# Editing an antibody against a Bacteroidales winged helix-turn-helix protein

The target is a winged helix-turn-helix domain-containing protein from Bacteroidales.

Target sequence: MKAKRAIYKLITSNPKVTTAQMADKLNISTRQVQKYLKRLTEQNLIVKEGSRINGSWKILDEEYTDFFGRI

Starting antibody Fv, with heavy (HC) and light (LC) chains each numbered sequentially: VH: QVQLQQSGAELSKPGASVKMSCKASGYTSPNAYMHWIKQRPGQGLEWIGYIILVNGYTEYNQNFKDKATLTADKSSSTAYMELSSLTSEDSAVYYCARDDKSGVYWGQGTTLTVSS VL: DIQLTQSPSSLAVSAGDNVTMSCKSSQSLYDSVFKINLVAWYQQKPGQSPKLLIYWASKRDSGVPDRFTGSGSGTDFTLTISRVQVEDLAIYYCHQAFDGTTFGGGTKLEIK

Backbone model:
Amino acid sequence: MKAKRAIYKLITSNPKVTTAQMADKLNISTRQVQKYLKRLTEQNLIVKEGSRINGSWKILDEEYTDFFGRI
Amino acid sequence: QVQLQQSGAELSKPGASVKMSCKASGYTSPNAYMHWIKQRPGQGLEWIGYIILVNGYTEYNQNFKDKATLTADKSSSTAYMELSSLTSEDSAVYYCARDDKSGVYWGQGTTLTVSS
Amino acid sequence: DIQLTQSPSSLAVSAGDNVTMSCKSSQSLYDSVFKINLVAWYQQKPGQSPKLLIYWASKRDSGVPDRFTGSGSGTDFTLTISRVQVEDLAIYYCHQAFDGTTFGGGTKLEIK
């Protein structure tokens, strides 16, 4: 849960952040990062845009972090 | 203002299933979380899970994974919860609660009574 | 599992008193990435649905009077109601969203 929120914030700060950069920053495996990216995508919070090599993340609900944790 | 209207009281027998609904009206954000909460008489609040209306994604409290099933009909802004294999322990008020960018909203509750 | 322990379980006070109630968590609820405590306080008046009062430990929800104050960090959190009024008769629940969602057992406030 904490790692998922950390990944969301890293993407907010740098939409071009890579899986390797996130894994290094958070000291977790790239497999764990990909698991949390999948959950964030399923929760309709992010989407990957562009090519696999040159794509970037898009935040789908920029106001979410202002209100999360209320329920 | 968002309002949540829950379906009416239910009287069920042990072993049966029941499906209750929660309809949102007013301005609604597409990225909304619809939570379900159980409250037995004289007891506290127990989180069941949530569903995201836009895509049907669900998360459950582990204690409810084999008890509750959450679904939604995005076109009618309605969330559903089905409770299976009912026992007397399922007798409670069940709330839906919506969390979105405009605020936190609670339904009025649906009372379920399971009696032999 | 994160457990929330509220105390006292009930209390009775006179209108105009100040009251304080406690919520203690089995784990820290501080999110160091967002620098917030993922704690909320809910009010449930008799026969009514719960109502959000405070989120992120100390931020009042819209329309909540400033006599309701949330404080604390980490594992220990407090709801303070200054100049308690008759309409404050309710059960107060703390809530965590740090990992899953958990409600405390509640504190019942009665007005003498």
């Amino acid at each position: 849960m904490k790692a998922k929120r950390a990944i969301y914030k890293l993407i907010t700060s740098n939409p071009k952040v890579t899986t390797a950069q996130m894994a290094d920053k958070l000291n977790i495996s790239t497999r764990q990062v990909q698991k949390y990216l999948k959950r964030l995508t399923e929760q309709n919070l992010i989407v990957k845009e562009g090519s696999r090599i040159n794509g970037s993340w898009k935040i789908l609900d920029e106001e979410y972090t202002d209100f999360f944790g209320r329920i | 203002q968002v309002q949540l209207q829950q379906s009416g009281a239910e009287l069920s027998k042990p072993g049966a299933s029941v499906k209750m609904s929660c309809k949102a009206s007013g301005y609604t954000s597409p990225n909304a979380y619809m939570h379900w909460i159980k409250q037995r008489p004289g007891q506290g609040l127990e989180w069941i899970g949530y569903i995201i209306l836009v895509n049907g994604y669900t998360e459950y409290n582990q204690n409810f994974k084999d008890k509750a099933t959450l679904t939604a009909d995005k076109s009618s802004s309605t969330a559903y919860m089905e409770l299976s294999s009912l026992t007397s322990e399922d007798s409670a008020v069940y709330y839906c609660a919506r969390d979105d960018k405009s605020g936190v909203y609670w339904g009025q509750g649906t009372t379920l009574t399971v009696s032999s | 599992d994160i457990q929330l322990t509220q105390s006292p379980s009930s209390l009775a006070v006179s209108a105009g008193d100040n009251v304080t109630m406690s919520c203690k968590s089995s784990q820290s609820l501080y999110d160091s990435v967002f620098k917030i405590n993922l704690v909320a306080w809910y009010q449930q008046k008799p026969g009514q649905s719960p109502k959000l009062l405070i989120y992120w430990a100390s931020k009042r929800d819209s329309g909540v009077p400033d006599r309701f104050t949330g404080s604390g960090s980490g594992t220990d959190f407090t709801l303070t109601i200054s100049r308690v009024q008759v309409e404050d008769l309710a059960i107060y629940y703390c809530h965590q969203a740090f990992d899953g969602t958990t409600f405390g057992g509640g504190t019942k406030l009665e007005i003498k």

All structures and effects described here were computed from models of the interface, and none was measured experimentally.

## 1. LC S32F/A40P

LC S32F/A40P was predicted to bind more weakly than the starting design, which remained the running best. In CDR-L1, S32 had hydrogen-bonded to target K2, while A40 only grazed target R70. The mutant could not be placed reliably on the target. Phenylalanine lacks serine's hydroxyl and proline constrains the backbone, so either edit could have been responsible.

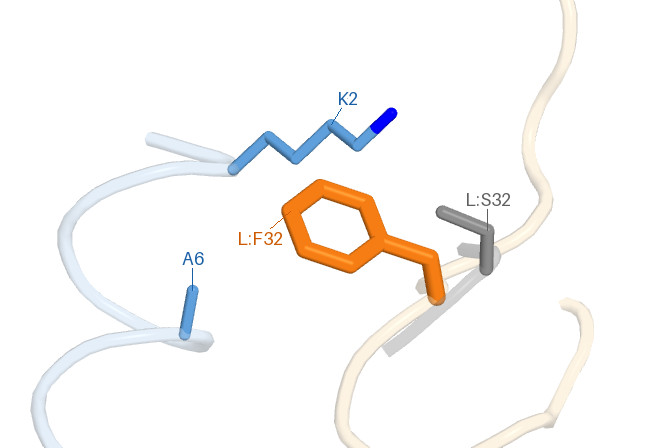
LC S32F near target K2 and A6, overlaid on the earlier pose, with the old side chain gray, the new one orange and target residues blue. Throughout, dashed lines are the polar contacts of just the one model drawn; the discussion ignores those that don't recur across predictions.

## 2. HC N55R, LC F98I

Predicted affinity fell with HC N55R and LC F98I. HC N55, in CDR-H2, had hydrogen-bonded to the backbone of target E42, a contact that the much longer arginine may not reproduce. LC F98, in CDR-L3, had bonded to target R5 through its own backbone, which isoleucine could in principle also do. No dependable pose emerged to show what changed.

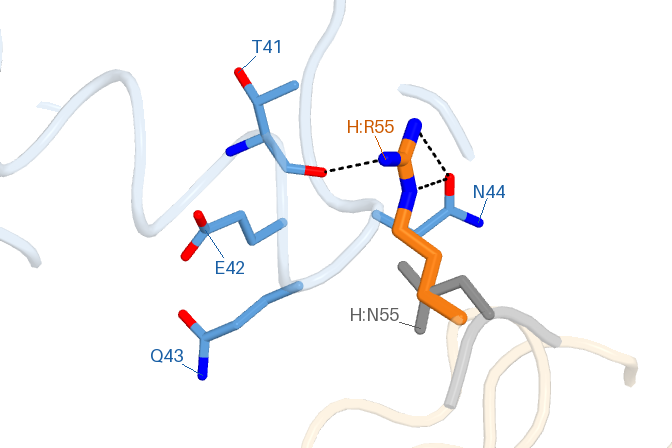
HC N55R beside target T41, E42, Q43 and N44.

## 3. LC D31R/F34L

LC D31R/F34L was inferior by the score. In CDR-L1, D31 had formed a salt bridge with target R5, and F34 had rested against target R5, K9 and F68. The mutant's pose was uncertain, but arginine would bring positive charge to an already positive patch, and leucine offers less surface than an aromatic ring.

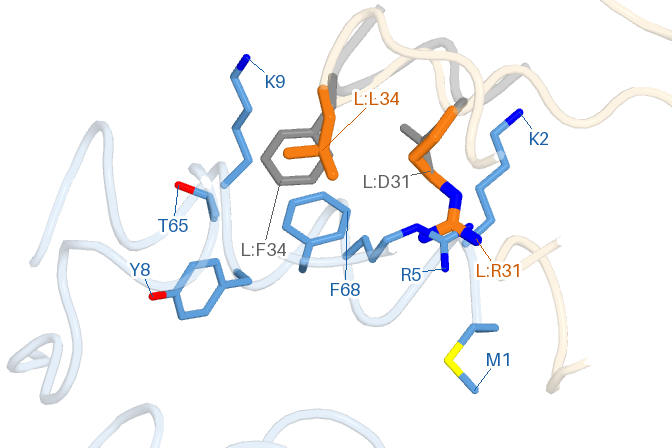
LC D31R/F34L superimposed on the earlier pose, near target K2, R5, K9 and F68.

## 4. LC F34Q/A40F

LC F34Q/A40F was expected to be a weaker binder, and its position on the target was unresolved. Glutamine removed the ring that had covered target F68 and the long side chains of R5 and K9. Phenylalanine at LC 40 added bulk near target R70, where there may have been little room.

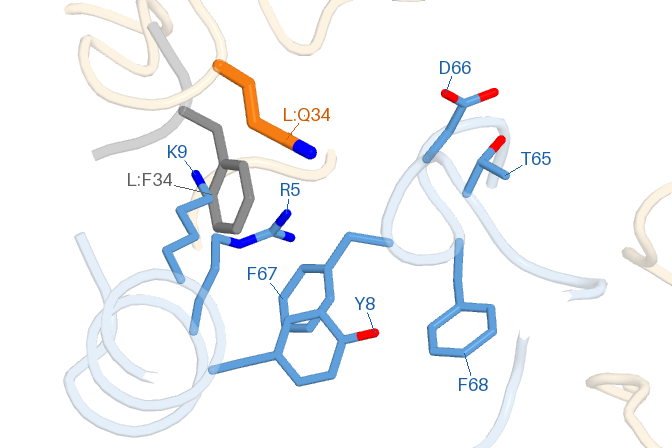
LC F34Q among target R5, Y8, K9 and F68.

## 5. HC R98W, LC F34Q

Pairing HC R98W with LC F34Q also lowered predicted affinity. HC R98, at the base of CDR-H3, had only brushed target I71. Arginine there often supports the loop, so tryptophan might have acted indirectly. With the LC 34 ring also gone and no trustworthy pose, the effects could not be separated.

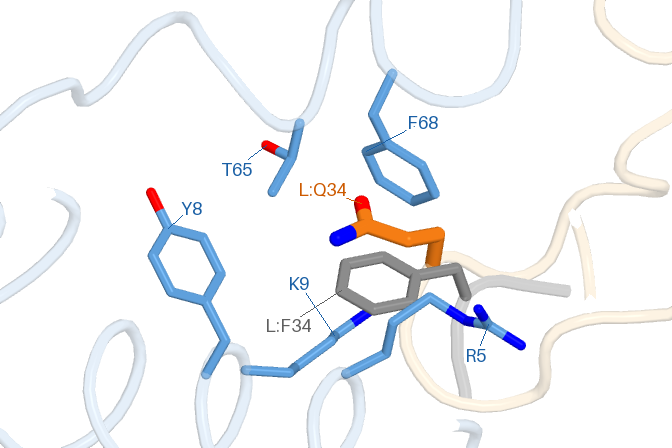
LC F34Q laid onto the earlier pose, near target R5, K9 and F68.

## 6. HC E59N/K101W

HC E59N/K101W was predicted to bind more weakly. E59, in CDR-H2, had made a salt bridge with target R39, and K101, in CDR-H3, had lain against target E63 and F67. The model found no convincing placement. Each edit removed a charge opposite to that of a target neighbour, plausibly weakening the attraction.

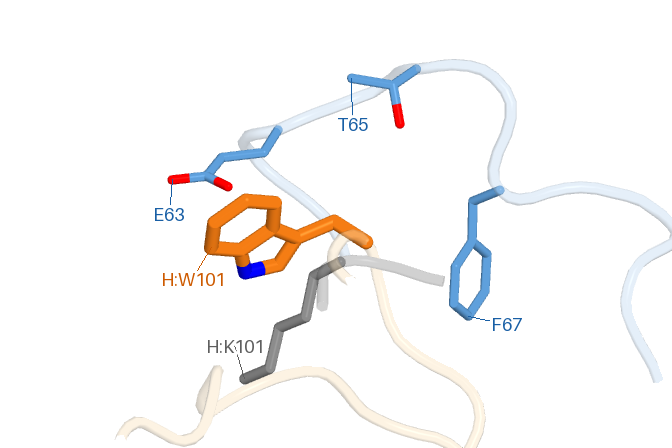
HC K101W beside target E63, T65 and F67.

## 7. LC F34Q/D99L

LC F34Q/D99L proved inferior by the score, again without a reliable pose. LC D99, in CDR-L3, had made only marginal contact with target M1. Glutamine at LC 34 had now fared poorly alongside three different edits, which suggested that the ring's packing mattered, although F34Q was never tested alone.

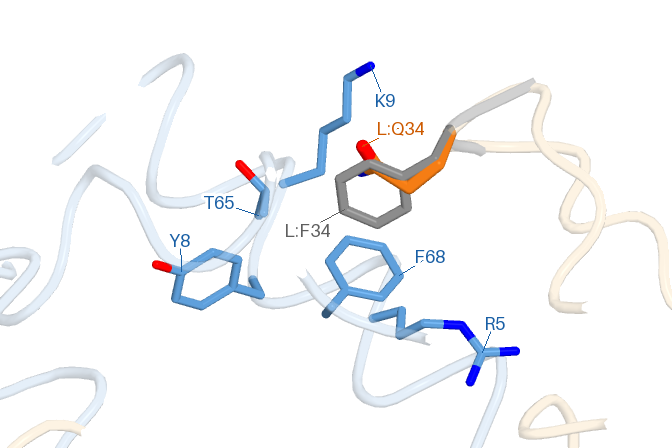
LC F34Q overlaid on the earlier pose, with target R5, K9, T65 and F68.

## 8. LC D31W/F34Y

With LC D31W/F34Y, predicted affinity dropped. Tyrosine preserved the ring at LC 34, but tryptophan could not replace the salt bridge from LC D31 to target R5. That made D31W the likelier cause, though the pose was too uncertain to confirm it.

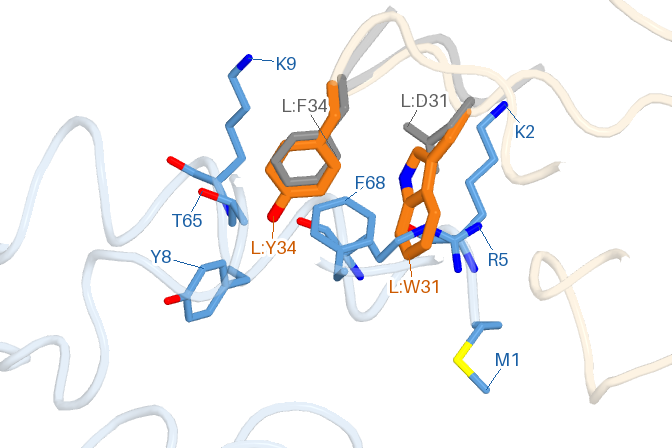
LC D31W/F34Y placed on the earlier pose, near target K2, R5, K9 and F68.

## 9. LC S32Y/T101W

LC S32Y/T101W was expected to be a weaker binder. Large aromatics replaced S32, the hydrogen-bond partner of target K2, and T101, a CDR-L3 residue just within reach of target I71. No clear binding arrangement emerged. Both aromatics tried at LC 32 had accompanied losses, hinting that a small residue fitted better.

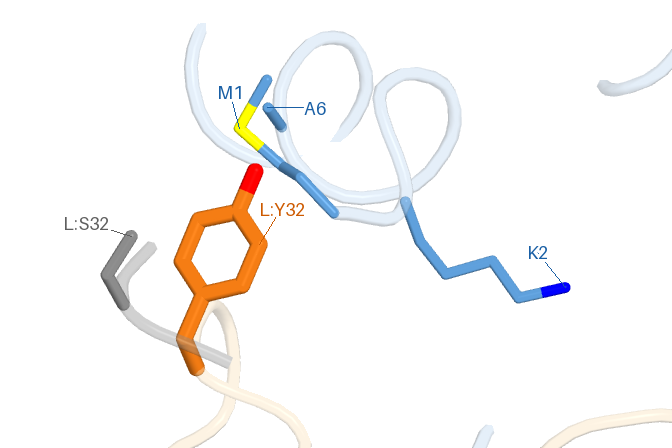
LC S32Y near target M1, K2 and A6.

## 10. HC N55Y/K101N

HC N55Y/K101N was predicted to bind more weakly, leaving the starting design as the running best. Tyrosine replaced the compact amide that had bonded to the target E42 backbone, and asparagine removed both length and charge beside target E63 and F67. Either could have mattered, and the pose remained undetermined.

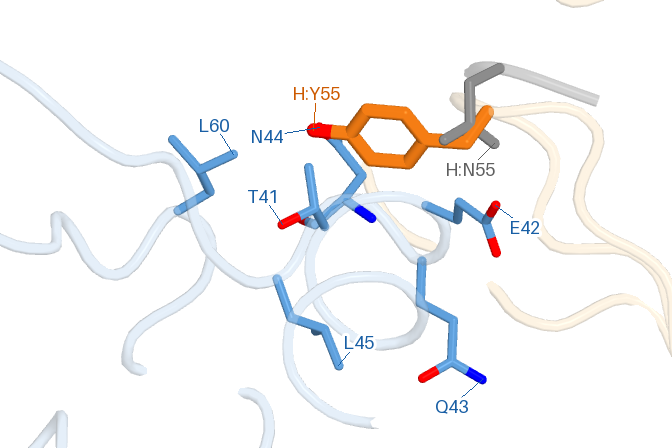
HC N55Y superimposed on the earlier pose, beside target E42, Q43 and N44.

## 11. LC F34Y/F98D

LC F34Y/F98D was predicted to bind far more tightly and became the running best. Y34 kept the old ring's contacts with target R5, K9 and F68, reached target T65, and added a hydrogen bond to the R5 backbone. D98 retained the backbone hydrogen bond to target R5, while also lying against target K2 and forming salt bridges with both. LC S28 gained a backbone hydrogen bond to K2 as well.

The likely lesson was to keep existing contacts while adding polar ones, including an acid between two positive side chains. How the gain divided between the edits was unclear, but F34Y's appearance in mutant 8 showed that it did not guarantee an improvement.

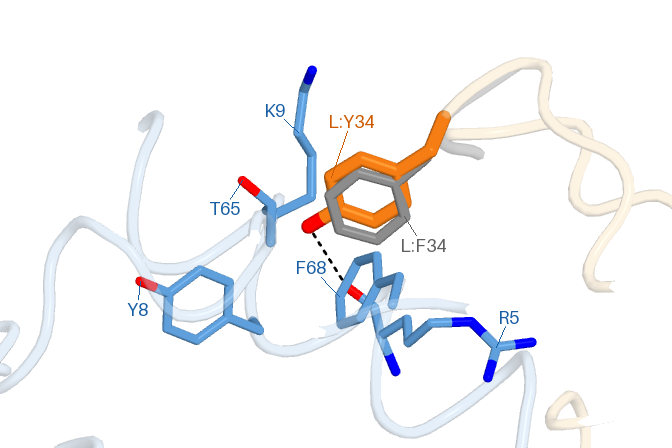
LC F34Y among target R5, Y8, K9, T65 and F68.

## 12. HC P30T, LC Y34F

HC P30T with LC Y34F was probably inferior by the score to mutant 11, and was not kept. HC 30, in CDR-H1, made no consistent target contact as either residue. LC F34 still met target R5, K9 and F68, but traded target T65 for Y64 and lost the hydrogen bond to the R5 backbone. This tentatively supported a role for the hydroxyl, though P30T might have altered its own loop.

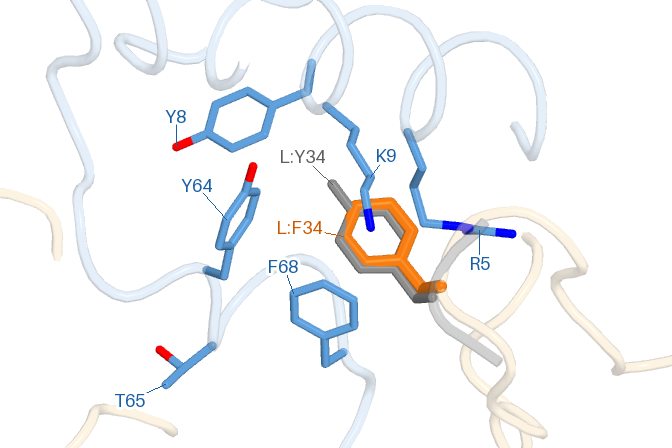
LC Y34F with target R5, K9, Y64, T65 and F68.

## 13. LC S28D/A40D

Predicted affinity fell with LC S28D/A40D. D28, in CDR-L1, kept the backbone hydrogen bond to target K2 but gained no salt bridge. At LC 40, faint contacts shifted from target G69 and R70 to F68 and G69. Elsewhere, HC V104 lost its packing with target I71, LC Y34 with T65, and LC I36 with F68. Aspartate at LC 40 may have disturbed the fit, and neither new acid found a charged partner.

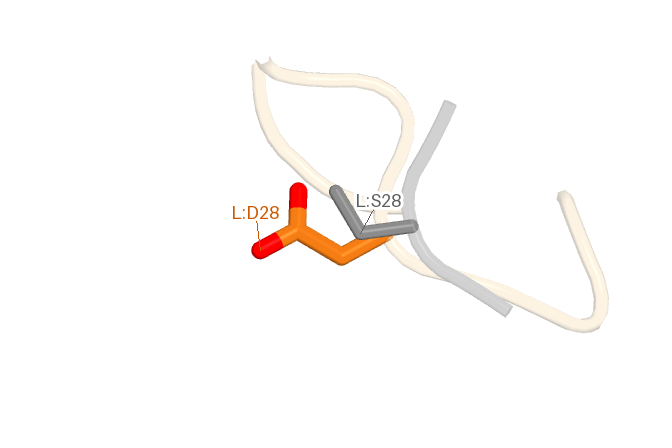
LC S28D, with no target residue near enough to be drawn.

## 14. LC Y30P/D31G

LC Y30P/D31G was expected to be a far weaker binder than the running best and could not be positioned with confidence. Y30 had only skimmed target K2, but D31 had supplied a salt bridge to target R5, now removed for a third time. Adjacent proline and glycine could also have reshaped CDR-L1.

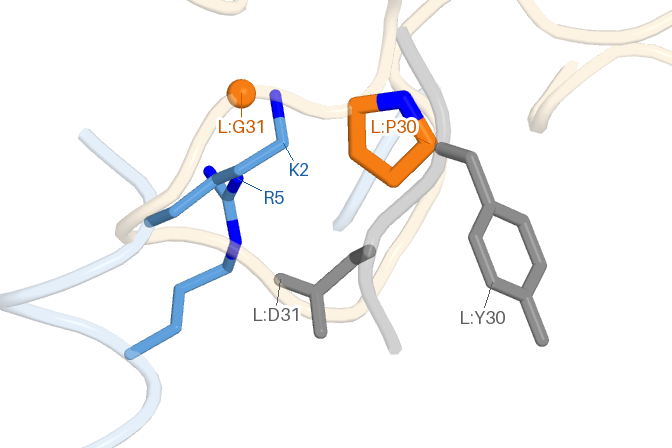
LC Y30P/D31G overlaid on the earlier pose, near target K2 and R5.

## 15. HC Y33R/D99G

HC Y33R/D99G was inferior by the score. In the running best, Y33 of CDR-H1 had leaned on target F67; arginine instead met target Y64 and formed a salt bridge with D66. In CDR-H3, glycine gave up D99's salt bridge to target R70 and its packing with R70 and I71, leaving only glancing contacts with T65 and I71.

LC D31 and V33 gained contacts with target R5 and K9, respectively, but LC S28 lost its bond to K2, and LC Y34 lost its R5 bond and T65 contact. The gains apparently did not repay these losses.

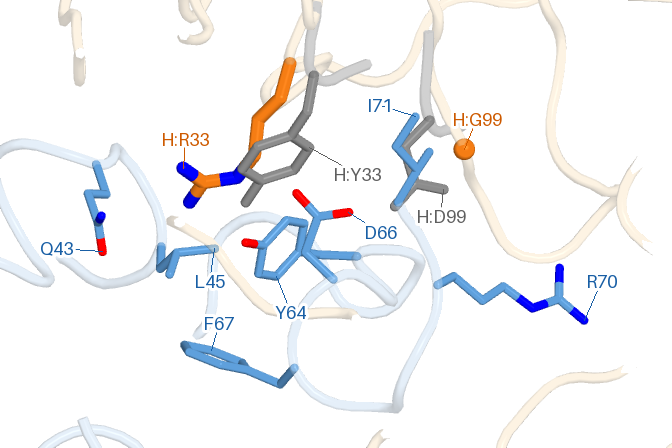
HC Y33R/D99G near target Y64, D66, F67, R70 and I71.

## 16. HC Y33W, LC V33A

HC Y33W with LC V33A was predicted to bind more tightly and became the running best. HC W33 settled against target Q43, whereas tyrosine had contacted F67. In CDR-L1, A33 still touched target A6 and exchanged valine's packing against K9 for a backbone hydrogen bond to it. LC D31 gained packing with target R5 and LC W56 with F67, while LC Y34 lost its bond to the R5 backbone.

The broader ring and the smaller alanine may have allowed a closer fit, but neither edit was tested separately.

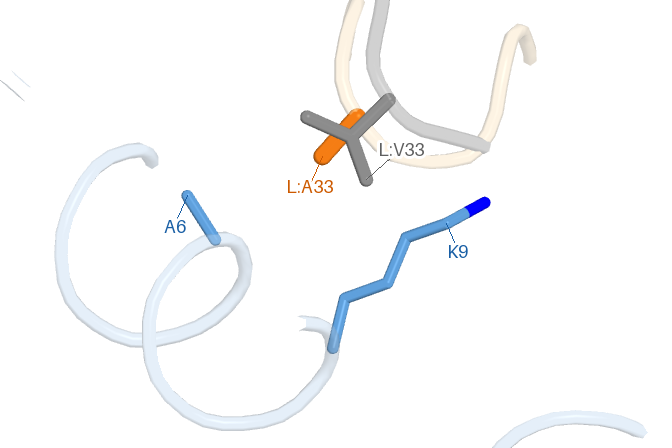
LC V33A beside target A6 and K9.

## The final design

Mutant 16 was the best overall, carrying HC Y33W and LC V33A/F34Y/F98D. Its interface was modelled with confidence, and it was predicted to bind far more tightly than the start.

Final sequence: VH: QVQLQQSGAELSKPGASVKMSCKASGYTSPNAWMHWIKQRPGQGLEWIGYIILVNGYTEYNQNFKDKATLTADKSSSTAYMELSSLTSEDSAVYYCARDDKSGVYWGQGTTLTVSS VL: DIQLTQSPSSLAVSAGDNVTMSCKSSQSLYDSAYKINLVAWYQQKPGQSPKLLIYWASKRDSGVPDRFTGSGSGTDFTLTISRVQVEDLAIYYCHQADDGTTFGGGTKLEIK

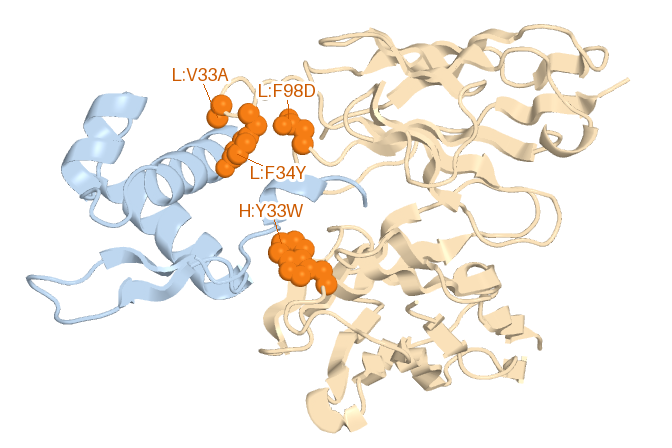
The final complex, with the target pale blue, the binder pale orange and side chains that differ from the start as orange spheres.

## What this target wants

The predictions favored acids facing the target's positive side chains: LC D31 at R5, LC D98 at K2 and R5, HC E59 at R39, and HC D99 at R70. HC K101 supplied the opposite pairing with target E63.

They also favored an aromatic at LC 34 against target R5, K9 and F68, probably tyrosine, which finally hydrogen-bonded to the K9 backbone. Small LC A33 and broad HC W33 were favored as a pair. Around target E42 to N44, the model retained hydrogen bonds from HC Y50 and N55 and packing from HC I52, V54 and Y57. The target's tail, F67 to I71, was held largely by aromatic and aliphatic residues, including LC I36, L38, Y55 and W56 and HC V104.

The predictions disfavored mutants that removed salt bridges or the LC 34 ring, put aromatics at LC 32, enlarged HC N55, replaced LC A40, or added acids without partners. Because every mutant carried two edits, these preferences are inferences and remain uncertain for any single position.